Side-chain replacements in an antibody Fv against a DUF2188 domain-containing protein

The target was a DUF2188 domain-containing protein, with the sequence: MTEESYVYGVYSIHVRPIELEGSRWDAEYEIRQQDKPVQRWTTVGGDTGFAQAVDAIESARQQAQADIERGAGVPKPRAFP

The starting Fv (heavy and light chain residues prefixed H: and L:, target residues unprefixed, each chain numbered sequentially) was: VH: QVQLVQSGAEVKKPGSSVKVSCKASGGSLSIYGVSWVRQAPGQGLEWMGWISSDFDLTNYAQKFQGRVIITADESSNTAYMELNSLKSEDTAVYYCAKSLDYGGKPAIPFSNIEFDIWGQGTMVTVSS VL: DIVLTQTPLSLPVSLGDQASISCRSSQSLQAIKDISFLHWYLQKPGQSPKLLIYKASNRDSGVPDRFSGSGSGTDFTLKISRVEAEDLGVYFCSQSVNIDSITFGAGTKLELK

Structure prediction before any mutation:
Amino acid sequence: MTEESYVYGVYSIHVRPIELEGSRWDAEYEIRQQDKPVQRWTTVGGDTGFAQAVDAIESARQQAQADIERGAGVPKPRAFP
Amino acid sequence: QVQLVQSGAEVKKPGSSVKVSCKASGGSLSIYGVSWVRQAPGQGLEWMGWISSDFDLTNYAQKFQGRVIITADESSNTAYMELNSLKSEDTAVYYCAKSLDYGGKPAIPFSNIEFDIWGQGTMVTVSS
Amino acid sequence: DIVLTQTPLSLPVSLGDQASISCRSSQSLQAIKDISFLHWYLQKPGQSPKLLIYKASNRDSGVPDRFSGSGSGTDFTLKISRVEAEDLGVYFCSQSVNIDSITFGAGTKLELK
């Protein structure tokens, strides 16, 4: 079970797959800055999971990136016609 | 609206310790973290360390590693900073400050260190 | 440590003047995309610091719109479009990119001529 890591700005995203029943897959991610956890291991999905581990891993990476953007993001986009 | 009220001024001898308290009202400290920042007379601001939301992680500036202990107590909604082995150069006003409130527990709590609310400061004087 | 250099250190003004304060960082403060973890505080005489601007350009709640922040990467500016008496004090920039060593600039004292 291999942990994957990705760089996003000053953060690193660490992902590991979780095998579920019925050959289904989930994943966990942890966000680090300067090698310290700034968000502890967080599970991506519910009890249905993904058919393939690679899809669970990509979903975790994307959710981690969204969390970073939400935590670092400031003012909501203003929509003008 | 959160307010932070600190304990009163202290006069200490070199080699002793001080423990400054920071009590919050109008919101729970466990939702955000608390930093401690000091300011020597006529000087700038110096960050000392931080305790995270839920009070489960601490991080100390290298200069204070081994001398500072930051703790918090959820039941009293109070954070504490203890500085040991005091020297005359530790004479300063000590502030507690909280991280900016994003309407709840931040998604990246250890990374968002903007200090929106500060305590009134506690003067600690170290002299023989 | 990331060093923040503020200029000027003292800024004499008349009420109603525009004021401009610079903060230059020894390293990029860009965290992700175009977002920089650079913040501005005002410390009025005898008071605690107060947050004015966070993440380079965002005003904290209740901060008048005569305050504006700009810049990215290593060069940042705080502007006050028309100085009022309540704006006098010492302005500090601060970075939170290095979570092991939060640092502040030396301060810029905004004072009457």

All structures and binding changes described here were computed predictions, not measurements.

With I to W at position L:32 and S to N at position L:96, predicted affinity fell sharply. L:I32 had nestled among Y8, Y11, I68, E69 and A72, whereas L:S96 had only grazed Q33. The variant could not be placed reliably on the target. Tryptophan may have been too bulky for the largely nonpolar pocket, although its effect was not isolated. The starting design remained the current lead.

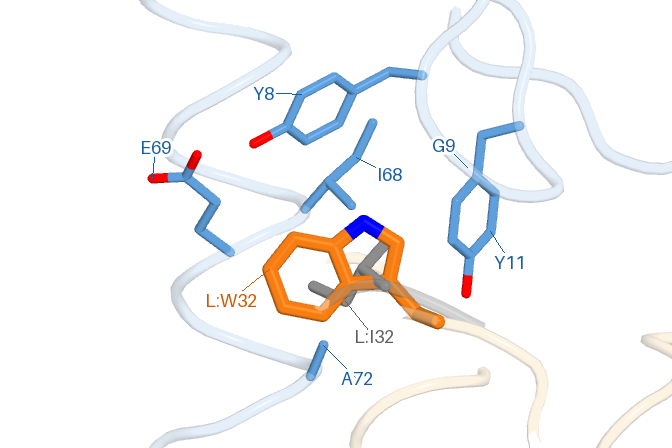
I to W at position L:32, with the old side chain in gray, the new one in orange, and target residues including Y8, Y11, I68 and E69 in blue. Here and below, any dashes link polar atoms that lie close in one sampled model; the text counts only contacts that most of the models share.

F to Y at position H:110 and S to D at position H:111 appeared to impair modelled binding severely, and neither was kept. H:F110 had rested against K36 and V38, and H:S111 had hydrogen-bonded to Y11. No dependable binding arrangement emerged afterwards. Burying a new hydroxyl or carboxylate is costly without a polar partner, which could account for the loss.

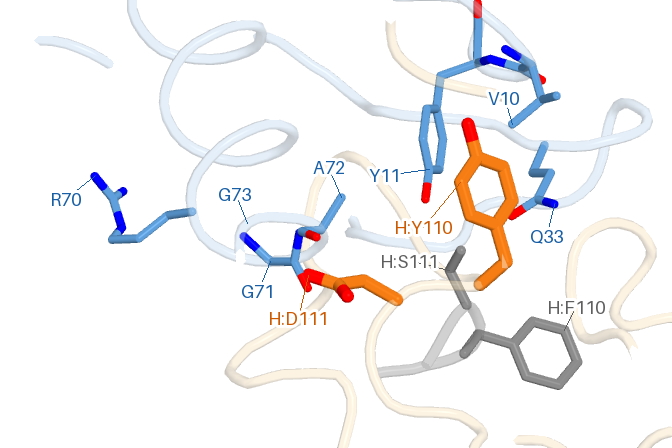
F to Y at position H:110 and S to D at position H:111, superimposed on the earlier pose near Y11, Q33 and G71.

N to Y at position H:59 with I to K at position L:32 was flagged as probably binding far more loosely than the current lead, and was dropped. H:N59 had hydrogen-bonded to K36, but the variant's own contacts were too uncertain to describe. A charged lysine was plausibly a poor substitute for isoleucine between Y8, Y11 and I68.

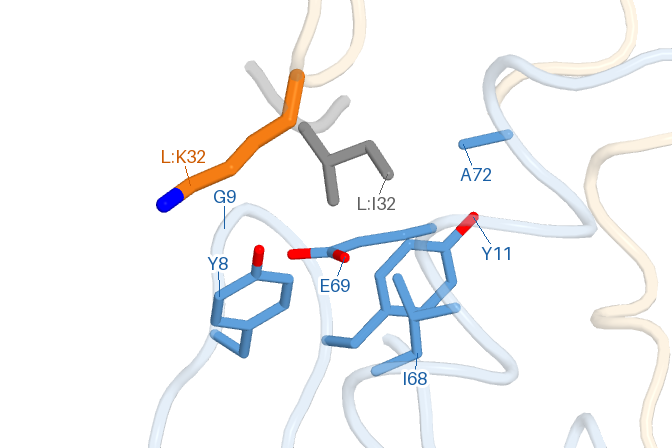
I to K at position L:32, beside Y8, Y11, I68, E69 and A72.

Introducing Y to H at position H:102 and K to T at position L:55 gave a predicted improvement in binding. The histidine settled against G71, which the tyrosine had only brushed. The short threonine gave up the lysine's hydrogen bonds to the G71 and A72 backbone and its packing on V74. The binder shifted, and L:I35 took over contact with V74 from L:Y54 and L:N58. Smaller side chains may have allowed a better seating, and this variant became the current lead.

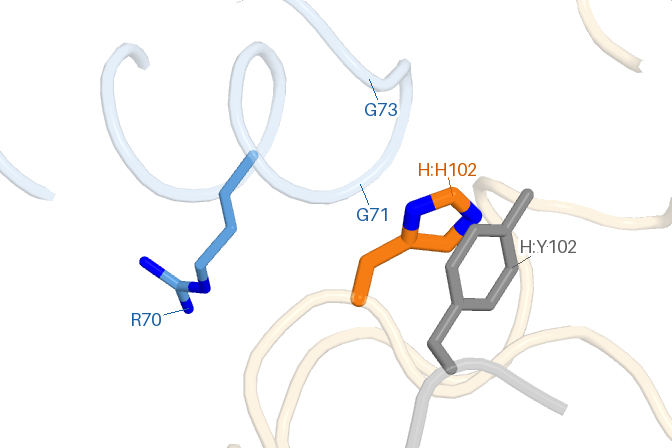
Y to H at position H:102, beside R70, G71 and G73.

The variant with L to V at position H:57 and F to L at position L:37 showed improved predicted binding. Both smaller residues kept only faint contacts, whereas H:L57 had lain against P37 and R40, and L:F37 against A72. Elsewhere, H:W50 came to rest on K36 and H:S53 formed hydrogen bonds with R40, while H:D56 ceased packing against it. The benefit may therefore have come from making room for neighbors. Both replacements entered the current lead.

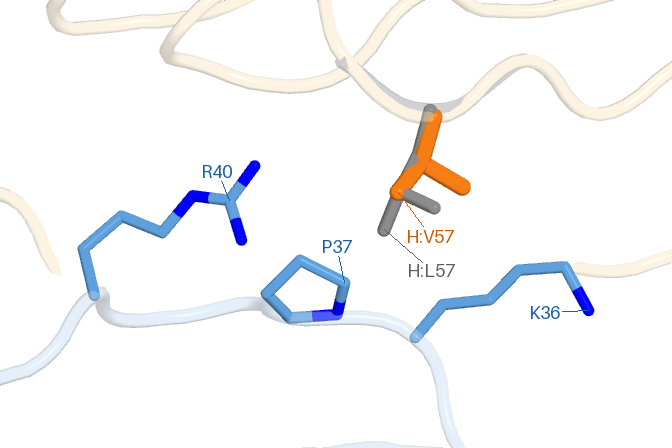
L to V at position H:57 near K36, P37 and R40, with the old binder superimposed on the new pose.

With F to Y at position H:55 and G to D at position H:103, computed affinity fell. Locally both looked productive: H:Y55 reached Q39 and R40, where phenylalanine had made no stable contact, and H:D103 exchanged a backbone hydrogen bond to R70 for a salt bridge. However, the binder moved, and R40 lost its hydrogen bonds with H:S53 and its salt bridge with H:D56. These losses apparently outweighed the gains, and the pair was discarded.

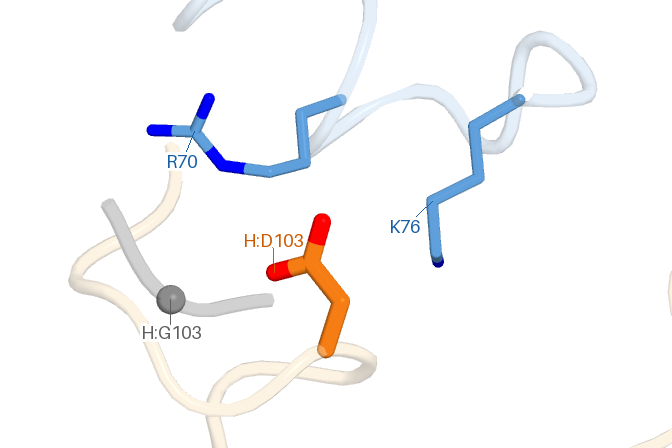
G to D at position H:103 near R70 and K76, with the old binder superimposed on the new pose.

F to Y at position H:55, now with N to D at position L:98, appeared to weaken predicted binding greatly. This time the tyrosine found no lasting contact. L:N98 had hydrogen-bonded to Q34, which the aspartate scarcely reached, perhaps because a carboxylate cannot donate a hydrogen bond as an amide can. The contacts of H:W50 with K36 and H:S53 with R40 also disappeared. The current lead was retained.

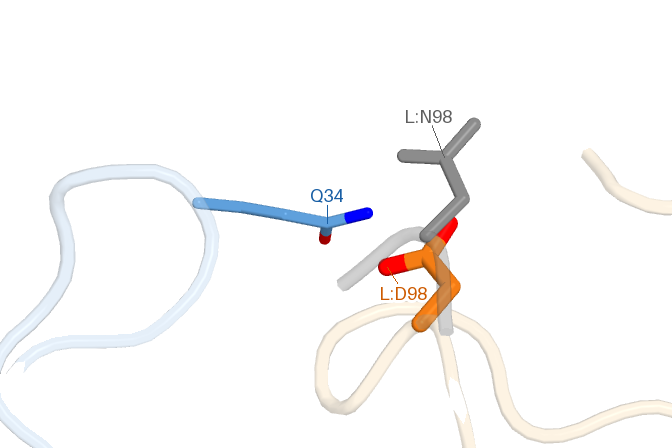
N to D at position L:98, beside Q34.

W to H at position H:50 with S to R at position L:96 was predicted to bind much more loosely than the current lead, and was rejected. H:W50 had covered K36, and the L:S96 backbone had by now formed a hydrogen bond with Q33. Neither new residue engaged the target consistently, and the binder shifted, losing contacts at R40 and G71. Histidine may have offered too little surface to the lysine, and arginine may have been too long for the serine's place.

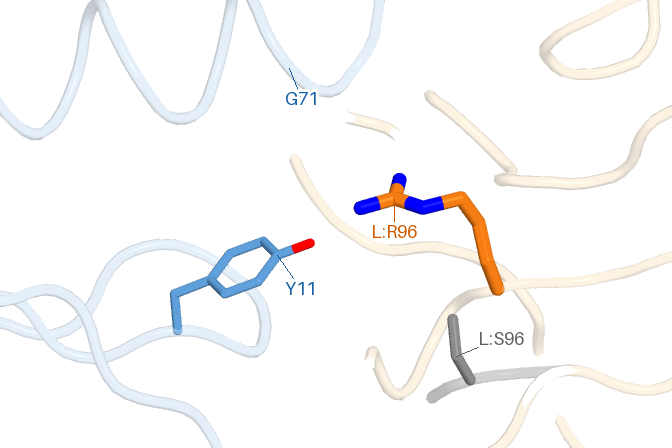
S to R at position L:96, with Y11 and G71.

Introducing S to E at position H:111 and K to Y at position L:33 brought a steep decline in modelled binding. In the current lead, H:S111 paired backbone to backbone with V38, and L:K33 formed a salt bridge with E69. The variant had no well-defined placement and was set aside. Acidic residues at H:111 had now twice accompanied a large loss, suggesting that negative charge was unwelcome there, though neither was tested alone.

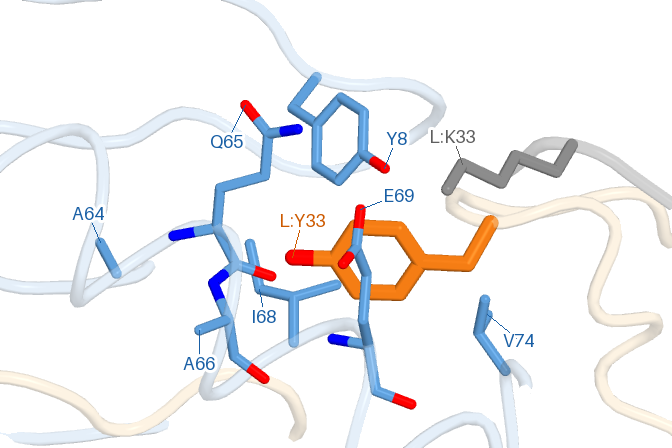
K to Y at position L:33, superimposed on the earlier pose near Y8, I68, E69 and V74.

The variant with S to D at position H:53 and Y to F at position L:54 showed essentially unchanged predicted binding and was not adopted. H:D53 kept the backbone hydrogen bond to R40 and added a salt bridge, but H:D54 stopped packing against R40 and H:G103 lost its bond to R70. Another acid perhaps added little around an arginine already paired with aspartates. The framework residue L:Y54 had only a marginal contact with G71 to lose.

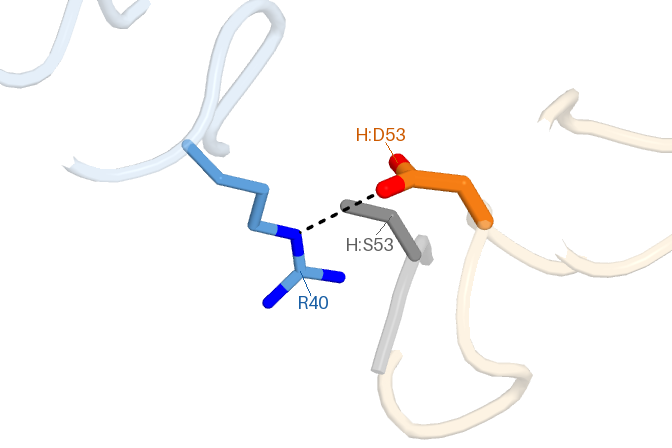
S to D at position H:53, beside R40.

With P to T at position H:109 and N to Y at position H:112, expected affinity dropped, and the current lead stood. Position H:109 stayed peripheral, but H:Y112 offered nothing in place of the asparagine's hydrogen bonds to Y11 and the G71 backbone. The pairing of H:S111 with V38 and the contact of H:I108 with T42 were also lost. Either the large ring or removal of the rigid proline could have disturbed this CDR-H3 loop.

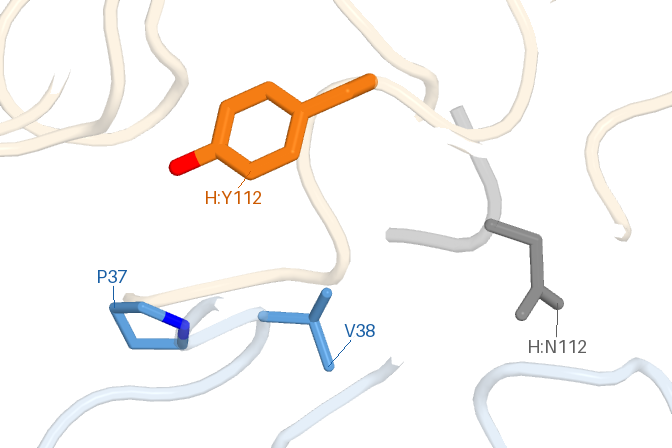
N to Y at position H:112 with P37 and V38, the old binder superimposed on the new pose.

K to A at position H:105 and K to W at position L:33 appeared to impair computed binding severely, and were not kept. Position H:105 made only glancing contacts before and after. L:W33 lost the salt bridge to E69 and merely skimmed Y8, while CDR-H3 lost contacts with Y11, Q39 and T42. Together with the earlier tyrosine, this suggested that L:33 accommodated aromatic rings poorly.

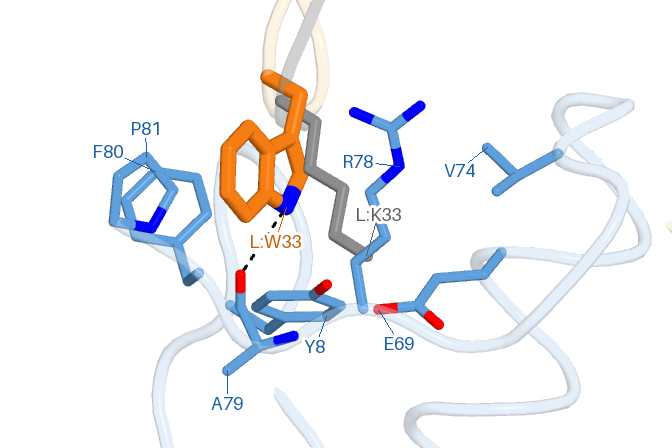
K to W at position L:33, with Y8, E69, V74 and the target's R78 to P81.

D to N at position H:54 with Y to V at position L:54 was flagged as probably indistinguishable from the current lead in predicted binding. The neutral asparagine gave up the salt bridge to R40, and the valine lost the tyrosine's slight touch on G71. The binder shifted, bringing L:N58 onto P75 while losing contacts with R70 and G71. The contacts did not explain why these losses cost so little. The variant was not carried forward.

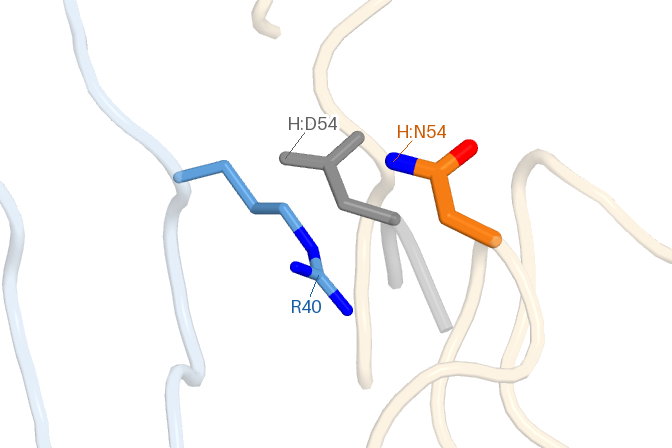
D to N at position H:54, beside R40.

Introducing I to R at position H:108 and N to L at position H:112 improved predicted binding. Whereas H:I108 had leaned on T42, the arginine lay along R40 and hydrogen-bonded to the W41 backbone. H:L112 traded the asparagine's hydrogen bonds for nonpolar contact with A72. H:K105 and H:I113 gained packing on T42 and V38, respectively, although hydrogen bonds from H:G103 and L:T55 were lost. Arginine's reach and leucine's fit, more compact than the earlier tyrosine's, may each have helped. This variant became the current lead.

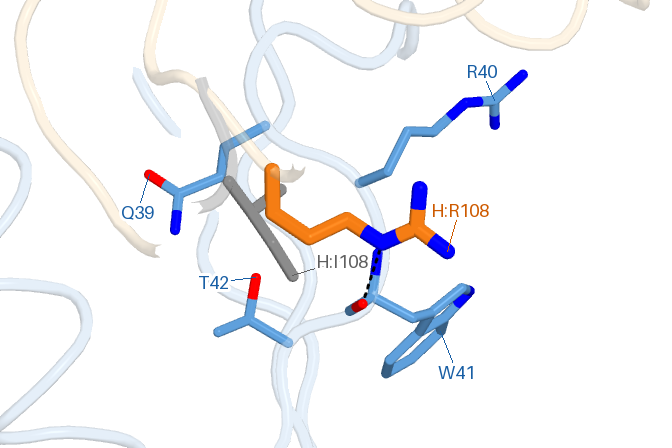
I to R at position H:108, beside Q39, R40, W41 and T42.

The variant with H to Y at position H:102 and I to V at position L:35 showed about the same modelled binding and was not adopted. The restored tyrosine still lay against G71, without the hydrogen bond that histidine had acquired to its backbone, and the valine kept A72 but no longer reached V74. New contacts from H:R108, H:L112 and L:T55 may have compensated. The salt bridge between L:K33 and E69 also vanished, so its loss alone probably did not explain the earlier declines with aromatic residues there.

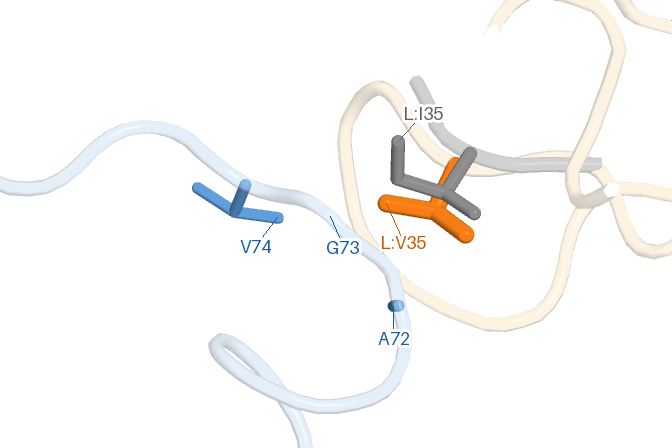
I to V at position L:35, beside A72, G73 and V74.

The best design overall carried H:V57, H:H102, H:R108, H:L112, L:L37 and L:T55, and was predicted to bind far better than the starting Fv, with a confidently modelled interface. Its sequence was: VH: QVQLVQSGAEVKKPGSSVKVSCKASGGSLSIYGVSWVRQAPGQGLEWMGWISSDFDVTNYAQKFQGRVIITADESSNTAYMELNSLKSEDTAVYYCAKSLDHGGKPARPFSLIEFDIWGQGTMVTVSS VL: DIVLTQTPLSLPVSLGDQASISCRSSQSLQAIKDISLLHWYLQKPGQSPKLLIYTASNRDSGVPDRFSGSGSGTDFTLKISRVEAEDLGVYFCSQSVNIDSITFGAGTKLELK

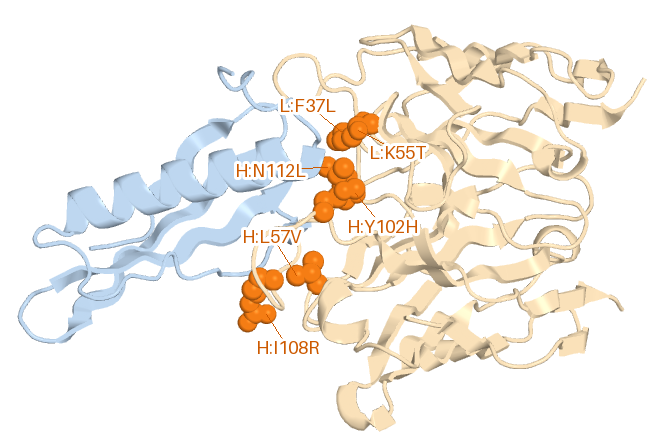
The final complex, with the target in pale blue, the binder in pale orange and the side chains that differ from the start as orange spheres.

Because replacements came in pairs, preferences at single positions remained inferences. The predictions favored nonpolar side chains on the surface around Y11, V38, I68 and A72: isoleucine at L:32 and phenylalanine at H:110, supported by H:L112, H:I113 and L:I35. They favored hydroxyl and acidic groups from H:S52, H:S53, H:D54 and H:D56 around R40, with a long arginine at H:108 reaching the W41 backbone. K36 was served by the broad ring of H:W50 and the charge of L:D100, and Q33 and Q34 by hydrogen bonds from CDR-L3, including L:N98. Smaller residues suited H:57, L:37 and L:55, while H:53, H:54, H:102, L:35 and L:54 tolerated some variation.

The changes to avoid, on these predictions, were bulk or charge at L:32, aromatic rings at L:33, acids at H:111 or L:98, larger residues at L:96, a smaller ring at H:50, and tyrosine at H:55 or H:112. Overall, the predictions favored a binder that kept its nonpolar anchors and left room for the polar network around R40.